# Refining a minibinder against an actinomycete transcriptional repressor

The target is the C-terminal region of a transcriptional repressor from Actinomycetes. Its binding site is mostly helical, with loops at the edges.

Target sequence: MSTHFAEVLARESACLAGVTDGAKLADWRRRVVQELMTPLSPYVFALRQTGDVPGRADFLDRWRELLAETVDRLLRSGTTGDTHSSGQTRRTDVDAQKTALLILAALHGGSTLSQITKDPWPLNAALDLALAPFTATEDNSPARTGTSSPIGNMNT

Starting 76-residue minibinder: SPEAQEYRDQIQELEINIENNEYLKEKVKEEKAGPETEGYKQMVIAAIQALIELYKAVLKKVIAEFEKWKRENGGD

Predicted complex (target, then binder):
């Protein structure tokens, strides 16, 4: 397993273990976005690898399991979209493993677009999509002051 | 040139991320779903496909911009 894979897994294991609610999930997201906007971050190097690199499949499987465990914990704790979404179907039919895969997909492509544009907005938009079941808006208003908006870019 | 290398890097990064998203989409398709989660499974597949389509559109644009740059700047 490459040094970059090992470092990312170690950081993700430590950080995701502390994610027990929406506020801690937002903290995790902020840290990952910061890492992916940092060109020499081991996160950037890890996500650039292809499927034929030794250890990549194991790396993604382990990261997926960390994410799925976190998502499952949030689902059990009631950290779901009953306040930011009228869709109750997301609470009972949300699948932690598939959510983890969606998060990984968002991280891969969103980071690439954000690095090309030098703007965290595409990465945040992709993560808004992936994390929608767990992201409560404070008053569910589209005019809300969003440092991060699941629907639109509030700034350039 | 540094500019040409930046275009090549962006193209490579987009291609890698499209490939990775295709892989993750196939992983979702392979996972079993029960009656309560089948709709969510299809929604996740569609979301990843939409991301792939966006990345492909951006890739096409970056390739076109690189080809234009090469014509205007003597190529690499």
């Amino acid at each position: 397993m490459s040094t970059h894979f090992a470092e990312v897994l170690a950081r993700e294991s430590a950080c995701l273990a502390g994610v027990t609610d929406g506020a801690k999930l937002a903290d995790w997201r902020r840290r990952v976005v910061q890492e992916l906007m940092t060109p020499l971050s081991p996160y950037v190097f890890a996500l650039r690898q292809t499927g034929d690199v030794p250890g990549r499949a194991d790396f993604l499987d382990r990261w997926r399991e960390l994410l799925a465990e976190t998502v499952d914990r949030l689902l059990r704790s009631g950290t779901t979209g009953d306040t930011h979404s009228s869709g109750q179907t997301r609470r009972t039919d949300v699948d932690a493993q598939k959510t983890a895969l969606l998060i990984l997909a968002a991280l891969h492509g969103g980071s690439t677009l954000s690095q090309i544009t030098k703007d965290p907005w595409p990465l945040n938009a992709a993560l808004d999509l992936a994390l929608a079941p767990f992201t409560a808006t404070e008053d569910n208003s589209p005019a809300r002051t969003g440092t991060s908006s699941p629907i639109g870019n509030m700034n350039t | 040139s540094p500019e040409a290398q930046e275009y090549r890097d962006q193209i490579q990064e987009l291609e890698i991320n499209i490939e990775n998203n295709e892989y993750l989409k196939e992983k979702v398709k392979e996972e079993k779903a029960g009656p309560e989660t089948e709709g969510y499974k299809q929604m996740v597949i569609a979301a990843i496909q939409a991301l792939i389509e966006l990345y492909k559109a951006v890739l096409k644009k970056v390739i076109a911009e690189f080809e234009k740059w090469k014509r205007e700047n003597g190529g690499d």

The site centers on target residues 97–117, where leucines and an isoleucine alternate with small residues such as A105 and G109. Target R48, T50 and R56 flank it, as does a loop carrying D93 and D95. The binder meets this surface with two helices and their connecting loop.

Each design is built from, and compared with, the best so far, called the reference. All structures and effects described here are computed predictions, untested by experiment.

## 1. A47Y

A47Y is predicted to be strongly deleterious. The original alanine, on binder helix 2, rests against target L129; with tyrosine, no reliable bound arrangement emerges. The ring probably needs more room than this spot offers, and alanine stays.

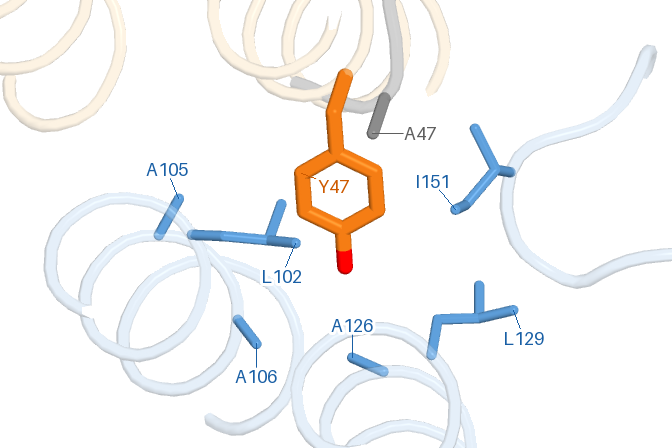
A47Y near target L102, A105 and L129, with the old side chain gray, the new one orange and target residues blue. In every panel, a dashed line is a polar contact in that particular model; the discussion ignores those that don't recur across predictions.

## 2. E13L

E13L gives a better predicted binder and becomes the reference. On helix 1, glutamate forms a salt bridge with target R48. Leucine gives up that pairing but still lies against the arginine, whose long hydrocarbon stem may suit a nonpolar neighbor.

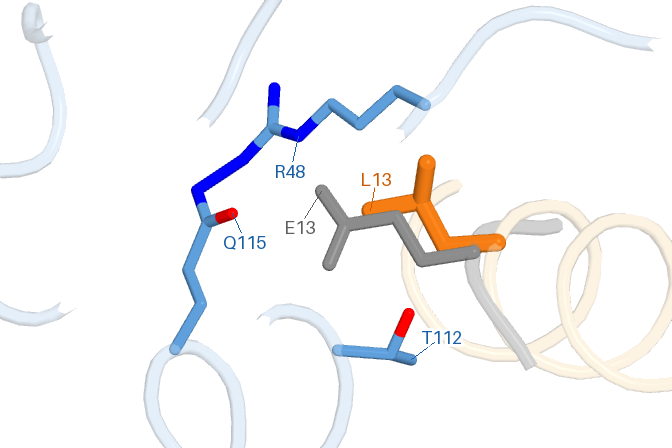
E13L beside target R48, T112 and Q115.

## 3. L13V+I16L

With L13V+I16L, predicted affinity falls, so neither replacement is kept. Binder position 13 trades its contact with target R48 for T112, while position 16 still meets target T50. Valine may be too short to reach the arginine, but the altered branching at 16 could also matter.

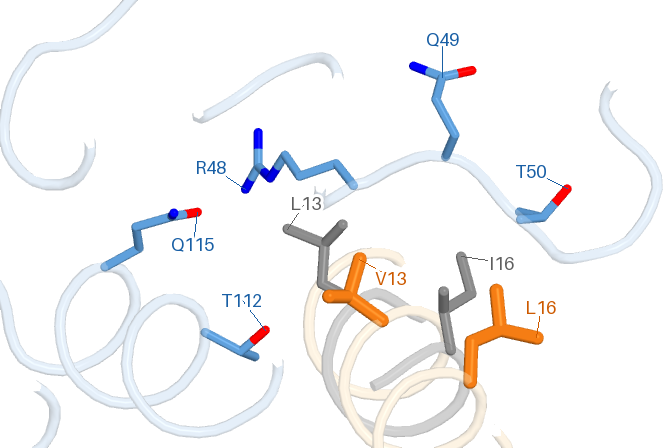
L13V+I16L near target R48, T50 and T112.

## 4. Y40F+I48V

The predicted effect of Y40F+I48V is strongly negative, and the reference stands. On helix 2, phenylalanine lacks the hydroxyl that hydrogen-bonds to target T99, and it also loses target D93. Valine still touches target L102 and A105, though with less bulk. Either change, or both, could be responsible.

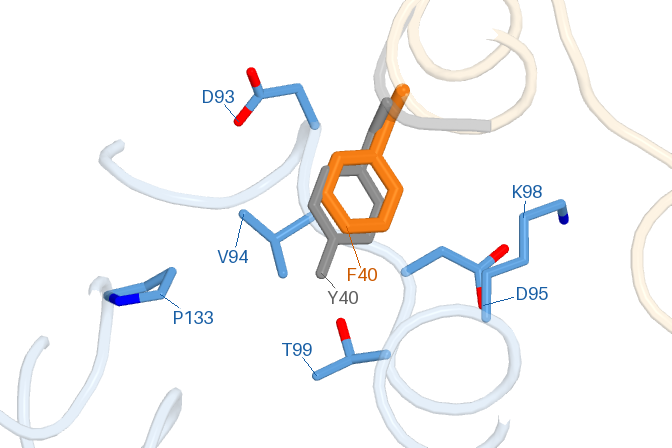
Y40F among target D93, V94, D95 and T99.

## 5. K32P+V58Y

K32P+V58Y is predicted to be beneficial, and both replacements join E13L in the reference. Proline preserves the binder loop's backbone hydrogen bond to target K98 and may stiffen the turn. On helix 2, tyrosine keeps valine's contact with target L113 and extends to I116. Their separate contributions are unknown.

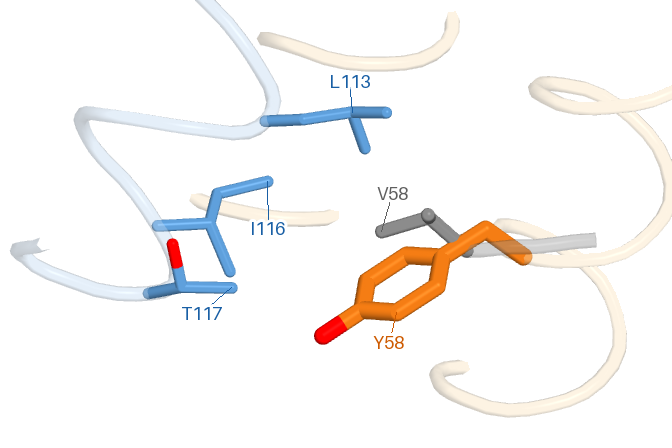
V58Y beside target L113, I116 and T117.

## 6. E19A+K41Y

E19A+K41Y is predicted to be neutral and is not carried forward. Binder E19 only grazes target T50 and G51, so alanine has little to lose. At binder position 41, tyrosine leans on target K98 as lysine does, without finding a new partner.

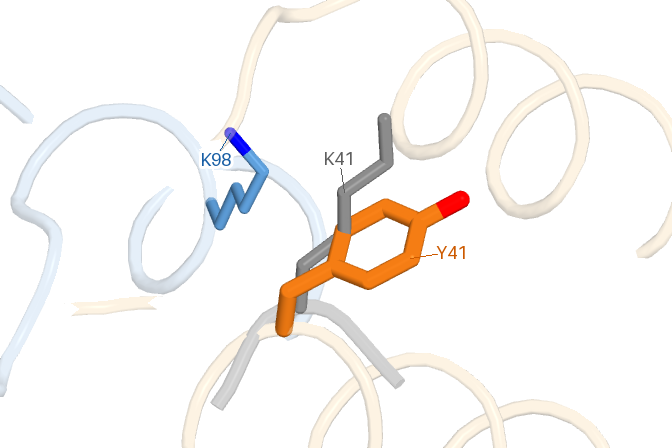
K41Y next to target K98.

## 7. I16E+I48S

I16E+I48S is a far poorer predicted binder and is dropped. In the reference, binder I16 contacts target R48 and T50, and binder I48 covers target A105. The variant cannot be placed on the target with confidence, plausibly because polar groups replace hydrophobic packing on both helices.

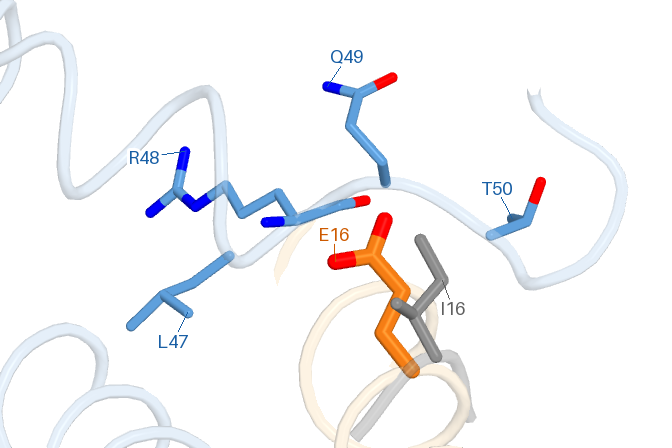
I16E, overlaid on the earlier design's pose, near target R48 and T50.

## 8. N17R+E19P

Predicted affinity falls sharply with N17R+E19P, leaving the reference unchanged. Binder N17 hydrogen-bonds to the backbone of target G109 and sits against T112, whereas the variant yields no dependable complex. Arginine may crowd this close approach, and proline may distort helix 1; this design cannot separate the two.

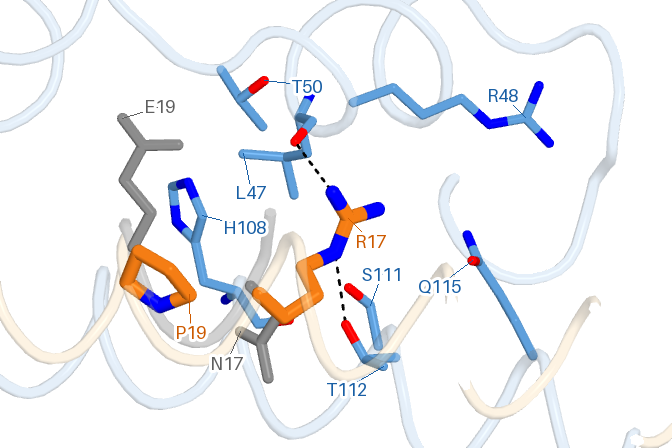
N17R+E19P near target T50, H108 and T112.

## 9. L14F

L14F has a negative predicted effect, so leucine remains on helix 1. Phenylalanine keeps leucine's contacts with target T112 and I116 and adds L113, but binder Y58 loses target I116. The two rings may compete for space, which would explain why added contacts bring no benefit.

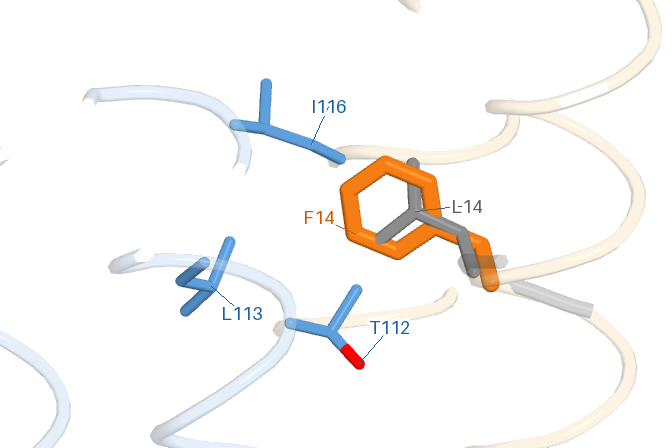
L14F against target T112, L113 and I116.

## 10. I16E

I16E alone is predicted to be deleterious and is set aside. Glutamate retains target T50 but loses isoleucine's contact with target R48, forming no salt bridge despite the opposite charge. The setback is smaller than in design 7, implying that I48S adds harm there.

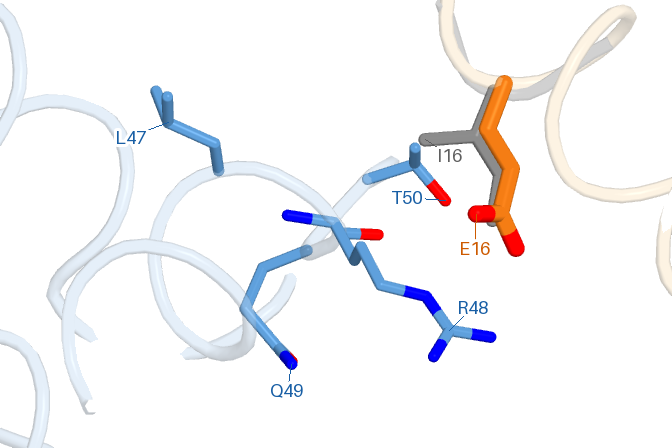
I16E beside target L47, R48, Q49 and T50.

## 11. Q10K

Q10K leaves predicted affinity about level, and glutamine stays. Both side chains reach from helix 1 to target I116. Their methylene groups probably serve equally well, and the new charge gains no evident partner.

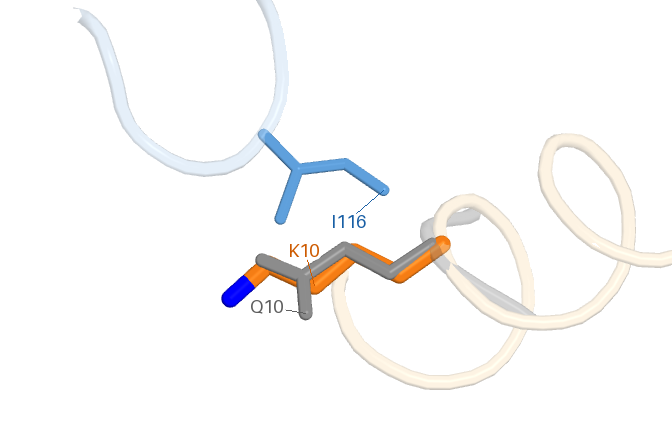
Q10K next to target I116.

## 12. I16S+P32K

I16S+P32K makes a much poorer predicted binder, and the reference holds. Serine loses target R48 and only brushes T50, while the restored lysine keeps the backbone hydrogen bond to target K98. Lost packing at binder position 16 is a plausible cause, although a looser loop may contribute.

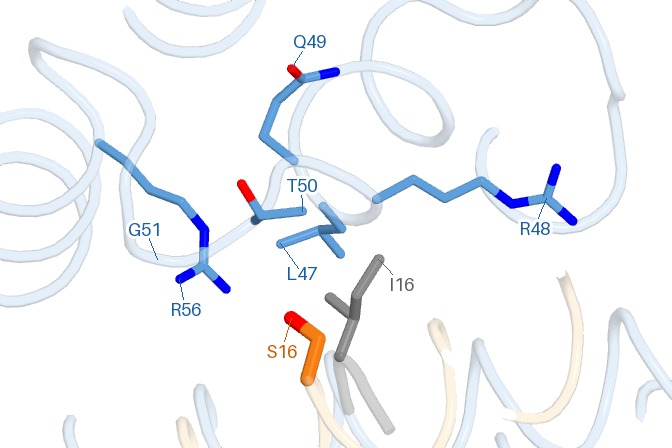
I16S near target R48, T50 and R56.

## 13. A33E+E36R

For A33E+E36R, the predicted effect is negative, so neither loop replacement is retained. Glutamate loses alanine's faint contact with target K98, and position 36 remains at the fringe of target T92 and D93. Binder T37 also loses target D93 and D95, suggesting a shifted loop, but the replaced residues' own contacts explain little.

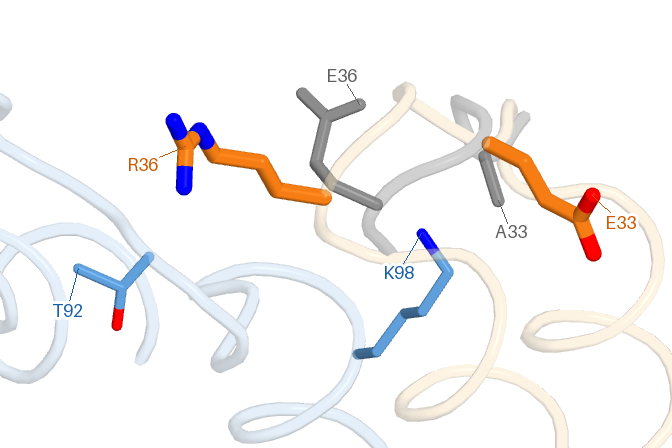
A33E+E36R near target T92 and K98.

## 14. Y55L

Predicted affinity rises greatly with Y55L, which enters the reference. Tyrosine on helix 2 lies over target G109 and L113; leucine keeps these and adds T112. Helix 1 adjusts too: binder L13 gains target L47 and T112, although binder N17 loses its hydrogen bond to target G109. A more compact hydrophobic side chain may let both helices settle better.

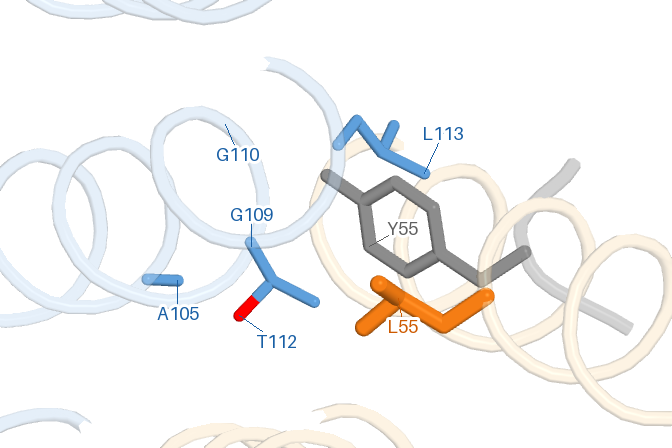
Y55L facing target G109, T112 and L113.

## 15. Q10F+E36S

Q10F+E36S is neutral in the prediction and is not adopted. Phenylalanine meets target I116 as glutamine does, while binder Y58 loses that contact. Serine gives up the hydrogen bond that binder E36 now makes to target T92, and binder E6 gains a salt bridge with target K118. These changes may cancel, or each may matter little.

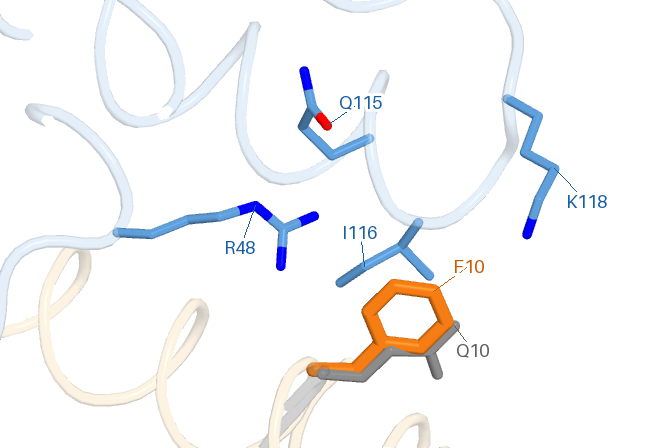
Q10F near target Q115, I116 and K118.

## 16. N21R

N21R is predicted to be highly deleterious, so asparagine stays. From helix 1, it nestles against target A105 and hydrogen-bonds to that residue's backbone. Arginine gives no trustworthy binding geometry, probably because it is too long for a position so near the target helix.

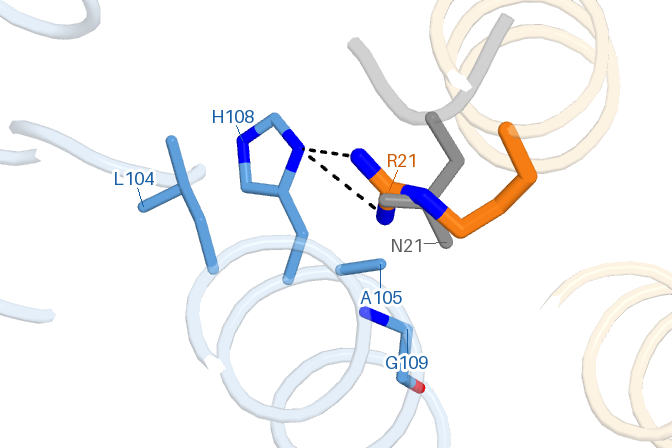
N21R facing target L104, A105, H108 and G109.

## 17. I16T

With I16T, predicted affinity is essentially unchanged, and the reference keeps isoleucine. Both residues contact target T50 and R56. Unlike leucine, glutamate and serine, threonine shares isoleucine's branch at the beta carbon. Shape may therefore count more than hydrophobicity here, though those other replacements come from earlier references.

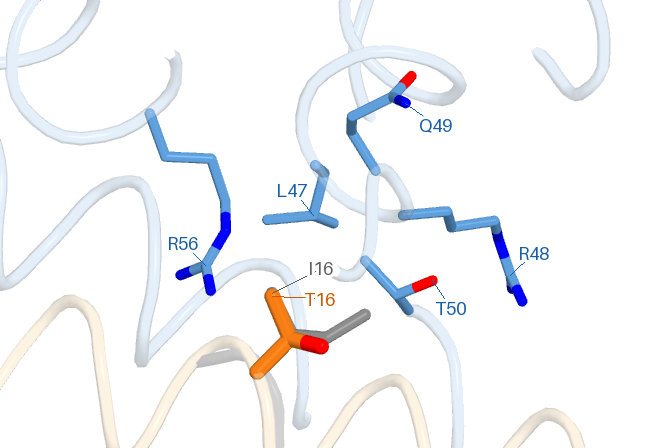
I16T beside target R48, T50 and R56.

## 18. A33D

A33D has no appreciable predicted effect and is left out. Alanine in the binder loop scarcely reaches target K98, whereas aspartate forms a salt bridge with it. The attraction may only repay the cost of stripping water from the charges.

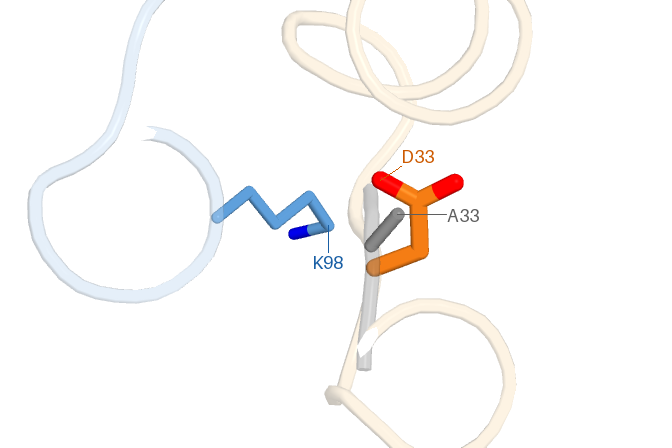
A33D next to target K98.

## What this target wants from a binder

The best overall is design 14, carrying E13L+K32P+Y55L+V58Y. It is a far better predicted binder than the start, with a confidently modelled interface.

Final sequence: SPEAQEYRDQIQLLEINIENNEYLKEKVKEEPAGPETEGYKQMVIAAIQALIELLKAYLKKVIAEFEKWKRENGGD

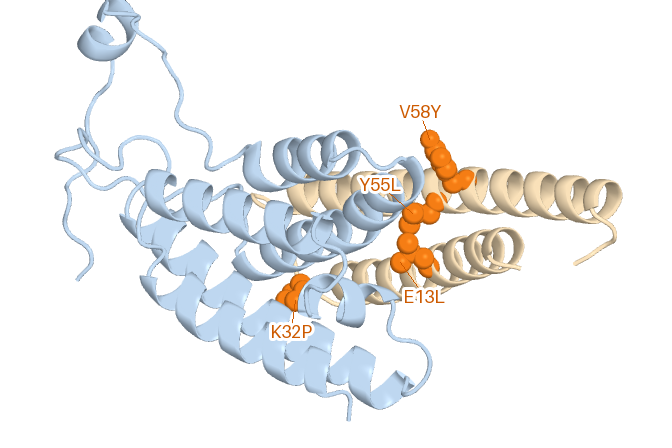
The final complex, with the target pale blue, the binder pale orange and side chains that differ from the start as orange spheres.

The predictions favor well-fitted hydrophobic packing around target T112, L113 and I116, with leucine at binder positions 13, 14 and 55. Binder Y58 and P32 are favored as a pair. Position 16 appears to prefer a beta-branched residue against target T50.

Close to the target's central helix, the predictions support a small residue at binder position 47 and a compact, hydrogen-bonding asparagine at 21. Binder N17, Y40 and I48 also look worth preserving, although that evidence comes from paired replacements.

The predictions argue against aromatic rings at binder positions 14, 47 and 55, arginine at 21 and glutamate at 16. Positions 10 and 41 seem more tolerant. Overall, they favor fit over added charge pairs: a salt bridge from position 13 is worth trading for leucine, and one from position 33 brings no predicted gain.